Side-chain changes in a minibinder against a Flavobacterium DinB family protein

The target was a DinB family protein from Flavobacterium.

Target sequence: MGLNEKIEIFKKTLNYVLVENSAKPVEDFEIKPSENKWSKKEILGHLIDSAINNIQRFTEIQTFEKPYKISTYNPDDLVKSNDYQNKNNQELLDLWMNLNLHILHIVKNQTNETLTYQLILPNGELSDLQFLIEDYFDHLYHHLNQINPKWI

Starting binder sequence: SLEEILQGMSKFELLAYLRRALKEYIRRFRGLGDDEDADEDVDAEVRPYMFFFSDLDKDQLIGVIMRINELLSQQ

Here is the predicted structure of the unmutated complex.
């Protein structure tokens, strides 16, 4: 499957979330299964953190020295410090959607050349921008399925 | 005004409003009233339109909502 087809799937997924949420809100959105497990709302917050960090990565690689070294973040630390569980539900959904609409714009503007830009993954392995984009999509779909399987 | 209220809504909220308004319009147009047995059929009819509307920006969505509300007020 080519990247253009994966971008169209990404766009359709965002539209699907909009349409399904307009029909029915996510059940038990704020329920924490236990003190040590994220609610669906906190999982959405984790996706916001992922979107923010990957916007930075996708844009910095365009001008930074290559291979571009990927910075890491601690998901649990960010979800806790950003306090997503206590944010307004609609504001959180809006932020997540707007960040991903911006990611859609960024990824659609990549060329065959820029997709080959070299990077170093957190594990030290050499990779490229195309892999990073595709990995972002896969991670997004994994967590959207945890929030609401009907979104996927 | 309704337009001022809609301008304060997010895209998520606008689509939810639009879905409810479009369902009501279709029910009135087809003479279905509040028949619960028709709800699944109306939802299925609305769904393709909602995918089209999900691509619109907020100003376009507000315009569609205002038009549907105008049509509802004429009935």
């Amino acid at each position: 499957m080519g990247l253009n087809e994966k971008i169209e799937i990404f766009k359709k997924t965002l539209n699907y979330v909009l349409v399904e949420n307009s029909a029915k809100p996510v059940e038990d959105f704020e329920i924490k299964p236990s003190e040590n497990k994220w609610s669906k709302k906190e999982i959405l917050g984790h996706l916001i953190d992922s979107a923010i960090n990957n916007i930075q990565r996708f844009t910095e690689i365009q001008t930074f020295e290559k291979p571009y070294k990927i910075s890491t973040y601690n998901p649990d630390d960010l979800v806790k410090s950003n306090d997503y569980q206590n944010k307004n539900n609609q504001e959180l959904l809006d932020l997540w959607m707007n960040l991903n609409l911006h990611i859609l714009h960024i990824v659609k503007n990549q060329t065959n050349e820029t997709l080959t830009y070299q990077l170093i993954l957190p594990n030290g392995e050499l990779s490229d921008l195309q892999f990073l984009i595709e990995d972002y999509f896969d991670h997004l779909y994994h967590h959207l399925n945890q929030i609401n399987p009907k979104w996927i | 005004s309704l337009e001022e209220i809609l301008q304060g809504m997010s895209k998520f909220e606008l689509l939810a409003y639009l879905r409810r308004a479009l369902k009501e319009y279709i029910r009135r147009f087809r003479g279905l009233g509040d028949d619960e047995d028709a709800d699944e059929d109306v939802d299925a009819e609305v769904r393709p339109y909602m995918f089209f509307f999900s691509d619109l920006d907020k100003d376009q969505l507000i315009g569609v909502i205002m038009r549907i509300n105008e049509l509802l007020s004429q009935q």

All structures and binding outcomes below were computed, and none was tested by experiment.

1. The binder change S54A, in helix 3, made predicted binding stronger than in the starting design. Serine had rested against target N15 and L18, whereas alanine touched only N15. The contacts did not explain the gain, which may have reflected alanine's preference for helices. This variant became the reference, the best design so far and the basis for the next step.

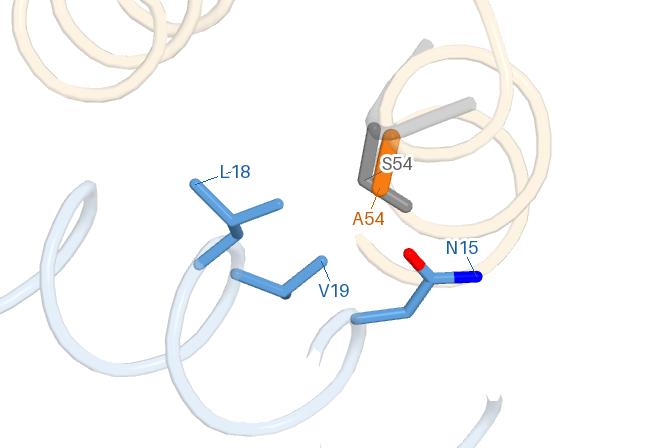
Binder S54A, with the old side chain in gray, the new one in orange and target N15, L18 and V19 in blue. Here and below, any dashes link polar atoms that lie close in one sampled model; the text counts only contacts that most of the models share.

2. With F12L, L15P, F51H and D55E together, the binder was predicted to bind far worse. The original residues had covered a largely hydrophobic surface including target L18, V19 and L93, with binder D55 adding a salt bridge to target K11. The variant could not be placed reliably. Proline may have broken helix 2, but no change was isolated, and none was kept.

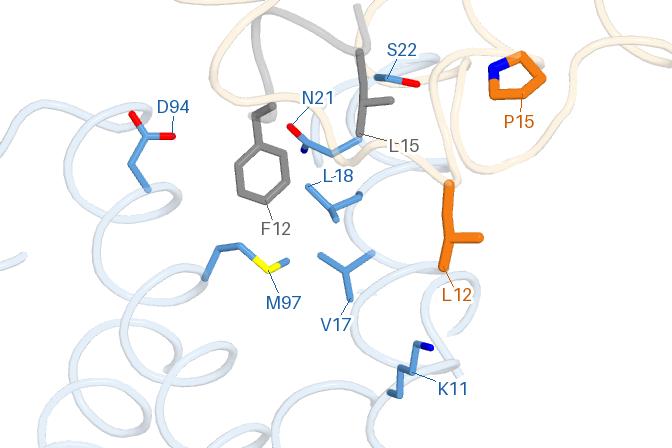
F12L and L15P, overlaid on the reference pose near target L18, N21 and M97.

3. R47Y, in helix 3, was predicted to be harmful. Arginine had formed a hydrogen bond to target Y16 and a salt bridge with E20. Tyrosine touched target V19 and hydrogen-bonded to E20, which apparently did not make up for the lost charge pairing. Arginine stayed.

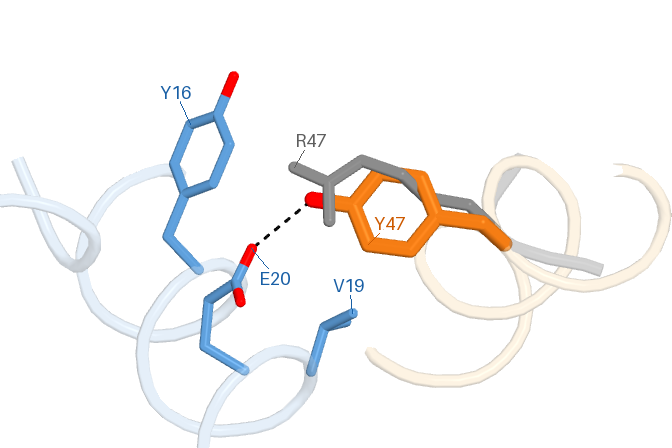
R47Y beside target Y16, V19 and E20.

4. The modelled interface improved with E13Q, in helix 2. Both side chains lay against target Q90, but glutamate had also put a negative charge near target D94. The neutral amide probably relieved that repulsion while preserving the shape. Binder A54 also gained contact with target L18, and E13Q joined S54A in the reference.

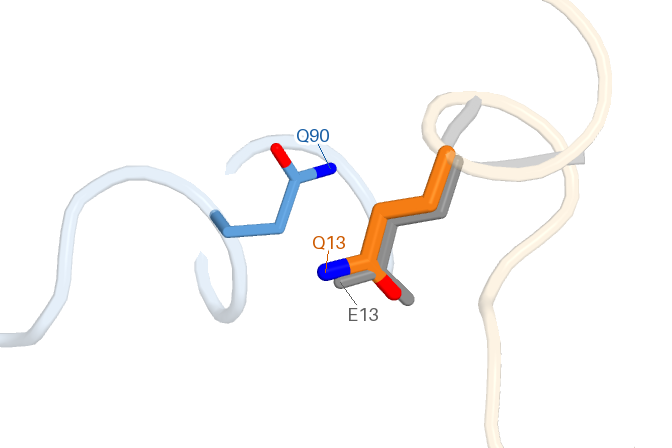
E13Q beside target Q90.

5. K11S, in helix 2, left predicted binding much weaker. Lysine had leaned on target L18, and the serine variant had no dependable binding mode. Serine presumably could not replace the long hydrocarbon stem or the charge of lysine, which was retained.

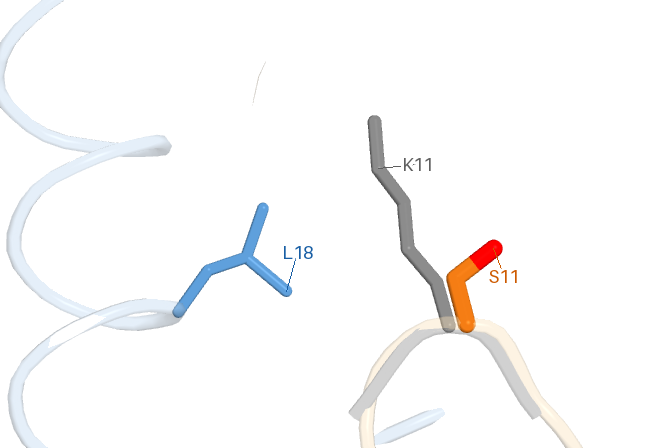
K11S, overlaid on the reference pose near target L18.

6. The L15E variant was far inferior by the score and was dropped. This helix 2 leucine had made a hydrophobic contact with target L18; with glutamate, the binder's placement became uncertain. The likely cost was putting a charge against a nonpolar side chain.

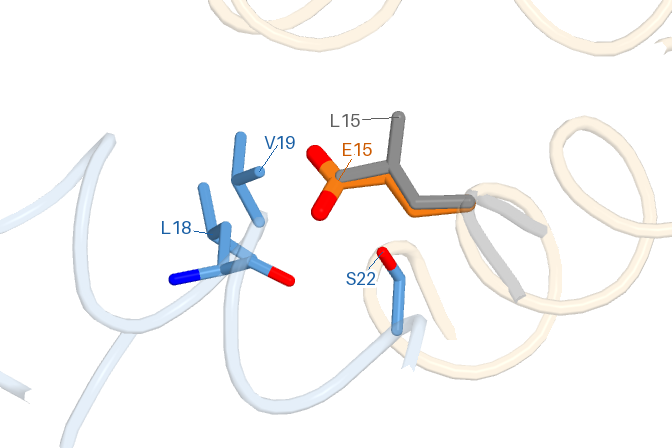
L15E, overlaid on the reference pose near target L18, V19 and S22.

7. Combining S10N, R19T, F51M and A54H made the modelled interface deteriorate sharply. Binder S10, in a loop, had hydrogen-bonded to target D94, and binder R19 to target S22 and the V19 backbone. Binder F51 and A54 had both touched target N15. No credible complex emerged, so the loss could not be traced to a particular change, and the reference stood.

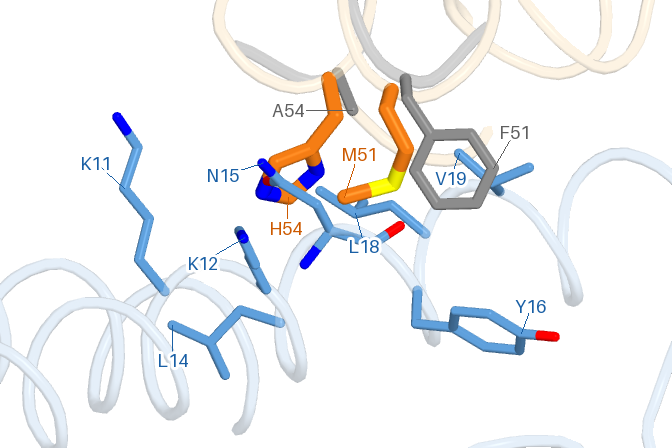
F51M and A54H, overlaid on the reference pose near target N15, Y16, L18 and V19.

8. F12E, in helix 2, was predicted to be very harmful. Phenylalanine had nestled among target V17, L18, N21, L93, D94 and M97, while the variant found no reliable position and was discarded. A carboxylate probably suited neither the hydrophobic residues there nor the acidic D94.

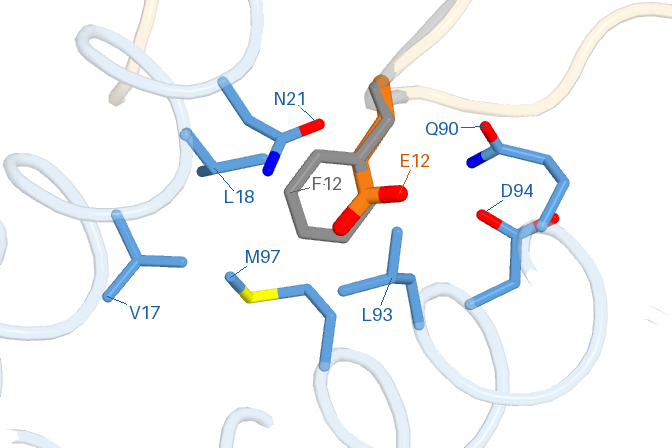
F12E, overlaid on the reference pose near target L18, L93, D94 and M97.

9. Predicted binding was weaker with the loop change G33D. Neither residue made lasting contact with the target, although binder R19 lost its packing against target S22. An indirect effect through loop shape was possible, since glycine allows unusual backbone angles. Glycine was kept.

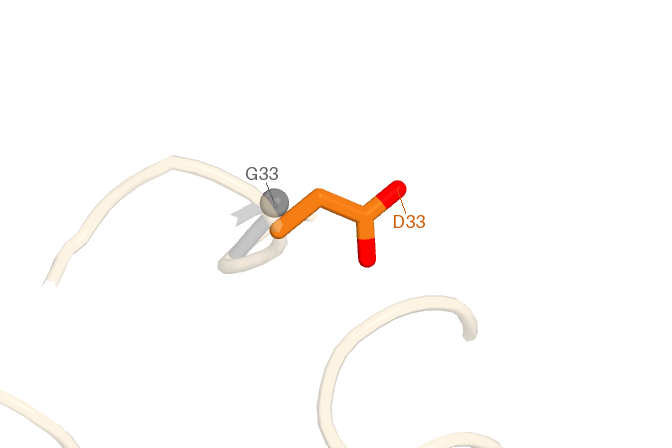
G33D, with no target residue near enough to be drawn.

10. The binder carrying F51P was predicted to bind much worse and was set aside. The aromatic ring had spanned target N15, Y16 and V19, whereas proline only grazed V19. The salt bridge from binder R47 to target E20 also vanished, as did the packing of binder S10 against target D94. Proline may have distorted helix 3 as well as removing the ring.

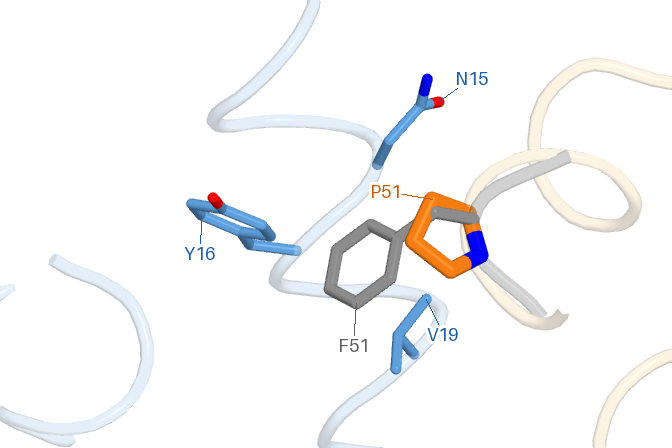
F51P beside target N15, Y16 and V19.

11. With K11Y, the modelled interface deteriorated greatly. Tyrosine touched target L18 as lysine had, but binder A54 lost target N15 and L18, and binder S10 no longer packed against target D94. Reaching L18 was evidently not enough, and the bulky ring may have shifted the binder. Lysine again stayed.

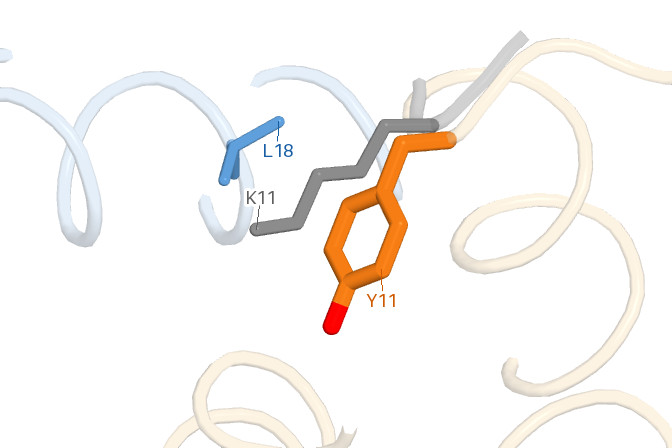
K11Y beside target L18.

12. The set F12M, L15F, M50G and F51P gave far weaker predicted binding. The replaced side chains had made hydrophobic contacts around target L18 and V19, and no trustworthy arrangement was found without them. F51P alone had been very damaging in step 10 and might have sufficed here; the other changes could not be judged separately. None was carried forward.

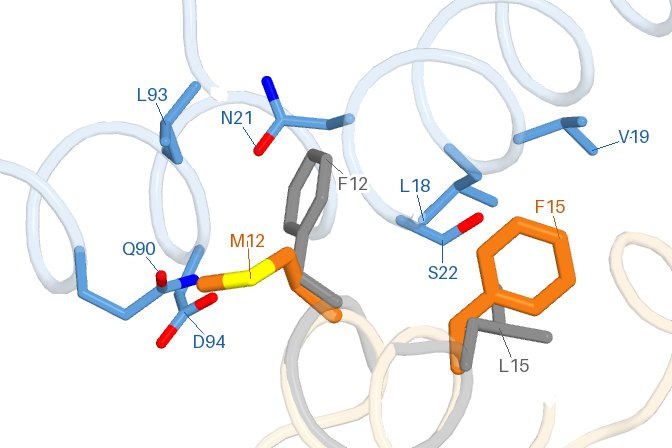
F12M and L15F, overlaid on the reference pose near target L18, V19, N21 and L93.

13. R19K, in helix 2, proved greatly inferior by the score. Arginine had hydrogen-bonded to target S22 and the V19 backbone while lying against S22 and A23. Lysine preserved the charge, yet the complex could not be modelled with confidence. This suggested a need for arginine's reach and branched hydrogen-bonding group, and arginine remained.

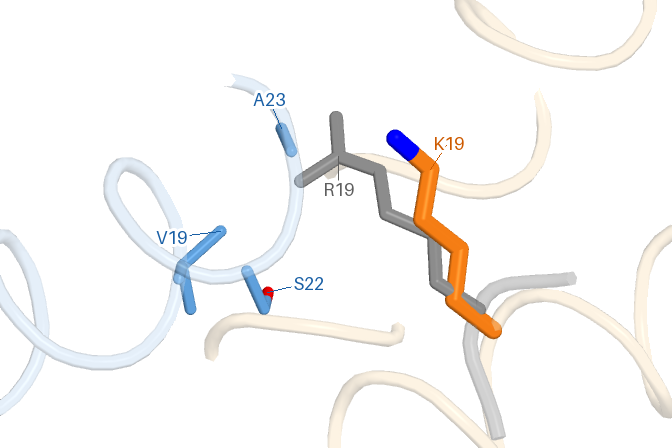
R19K beside target V19, S22 and A23.

14. Predicted binding was much weaker after F12I, which was not kept. Phenylalanine's broad contact, including target N21 and L93, gave way to an uncertain placement. Hydrophobic character alone seemed insufficient: isoleucine is shorter and branches next to the backbone, so it may have fitted poorly.

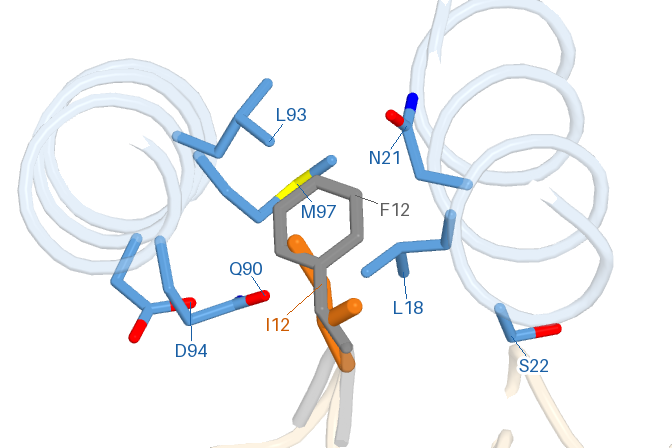
F12I beside target L18, N21, L93 and M97.

15. A variant with F12M, A16V, D41E and F52K was predicted to bind better. Methionine retained only target N21 and L93 from phenylalanine's contacts, perhaps reaching them through its long, flexible chain. Valine, in helix 2, touched target S22 as alanine had. Positions 41 and 52, in helix 3, had no persistent target contact before or after. The contacts did not account for the gain, and no single change could be credited. All four entered the reference.

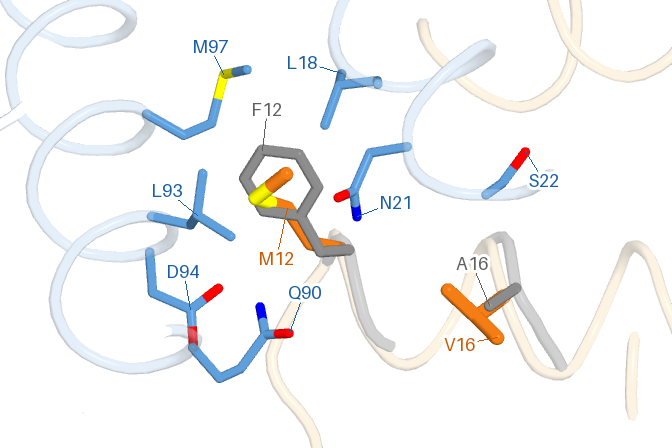
F12M and A16V beside target N21, S22 and L93.

16. M50L, in helix 3, was inferior by the score. Leucine kept methionine's contact with target V19, but the surrounding packing changed. Binder M12 gained target L18 and M97, while binder L15 and A54 both lost L18. The branched side chain may have seated the binder less favorably, and M50 was retained.

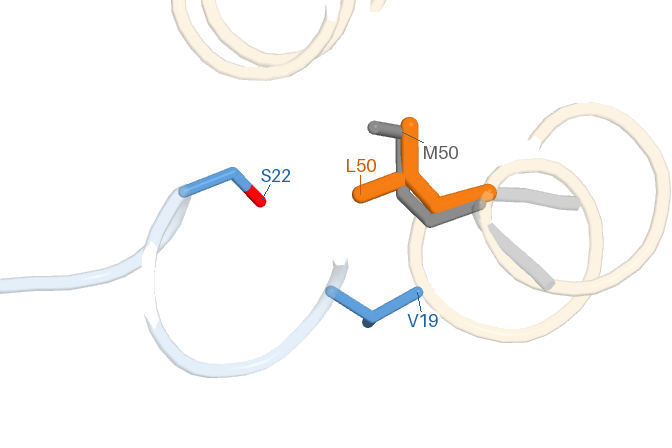
M50L beside target V19 and S22.

17. Together, M9F, V16A, R20E and L22F were predicted to be harmful. Binder position 16 still touched target S22, while loop position 9 and helix 2 positions 20 and 22 made no stable target contact in either design. The result was compatible with a benefit from valine at 16, but that change was not isolated and the contacts offered no explanation. The reference was unchanged.

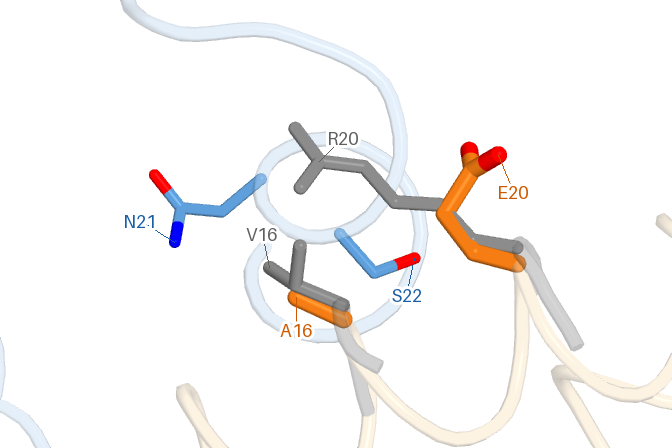
V16A and R20E beside target N21 and S22.

The best design overall was the step 15 variant, carrying F12M, E13Q, A16V, D41E, F52K and S54A. Its interface was modelled with confidence, and its predicted binding was far stronger than that of the starting design.

Final binder sequence: SLEEILQGMSKMQLLVYLRRALKEYIRRFRGLGDDEDADEEVDAEVRPYMFKFADLDKDQLIGVIMRINELLSQQ

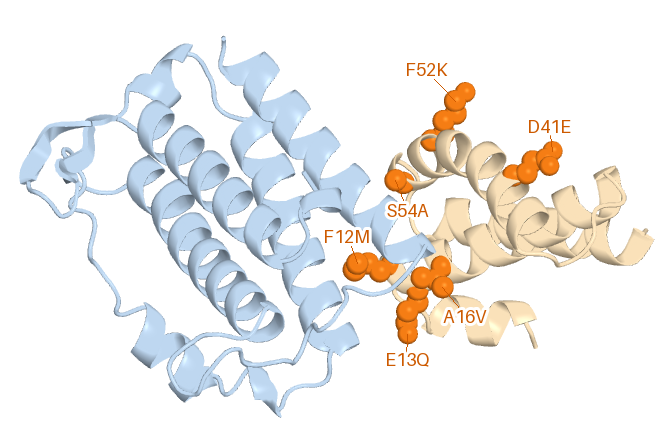
The final complex, with the target in pale blue, the binder in pale orange and side chains that differ from the start as orange spheres.

The predictions favored a binder that covered target L18, V19 and their neighbors with nonpolar side chains from helices 2 and 3: leucine at 15, methionine at 50, phenylalanine at 51 and a small alanine at 54. Binder position 12 appeared to need a hydrophobic residue long enough to reach target N21 and L93, either phenylalanine or, alongside the other step 15 changes, methionine. Lysine was preferred at binder position 11, although it was not among the final design's contacts.

Around this patch, the favored design paired binder S10 with target D94, binder R19 with target S22 and the V19 backbone, binder R47 with target E20, and binder D55 with target K11 and N15. Neutral glutamine suited binder position 13, near the acidic target D94. The predictions argued against glutamate at binder positions 12, 13 and 15, isoleucine at 12, serine or tyrosine at 11, tyrosine at 47, proline at 51 and aspartate in place of the loop glycine at 33. Even the conservative changes R19K and M50L weakened predicted binding, suggesting that side-chain shape mattered here as well as charge and hydrophobicity.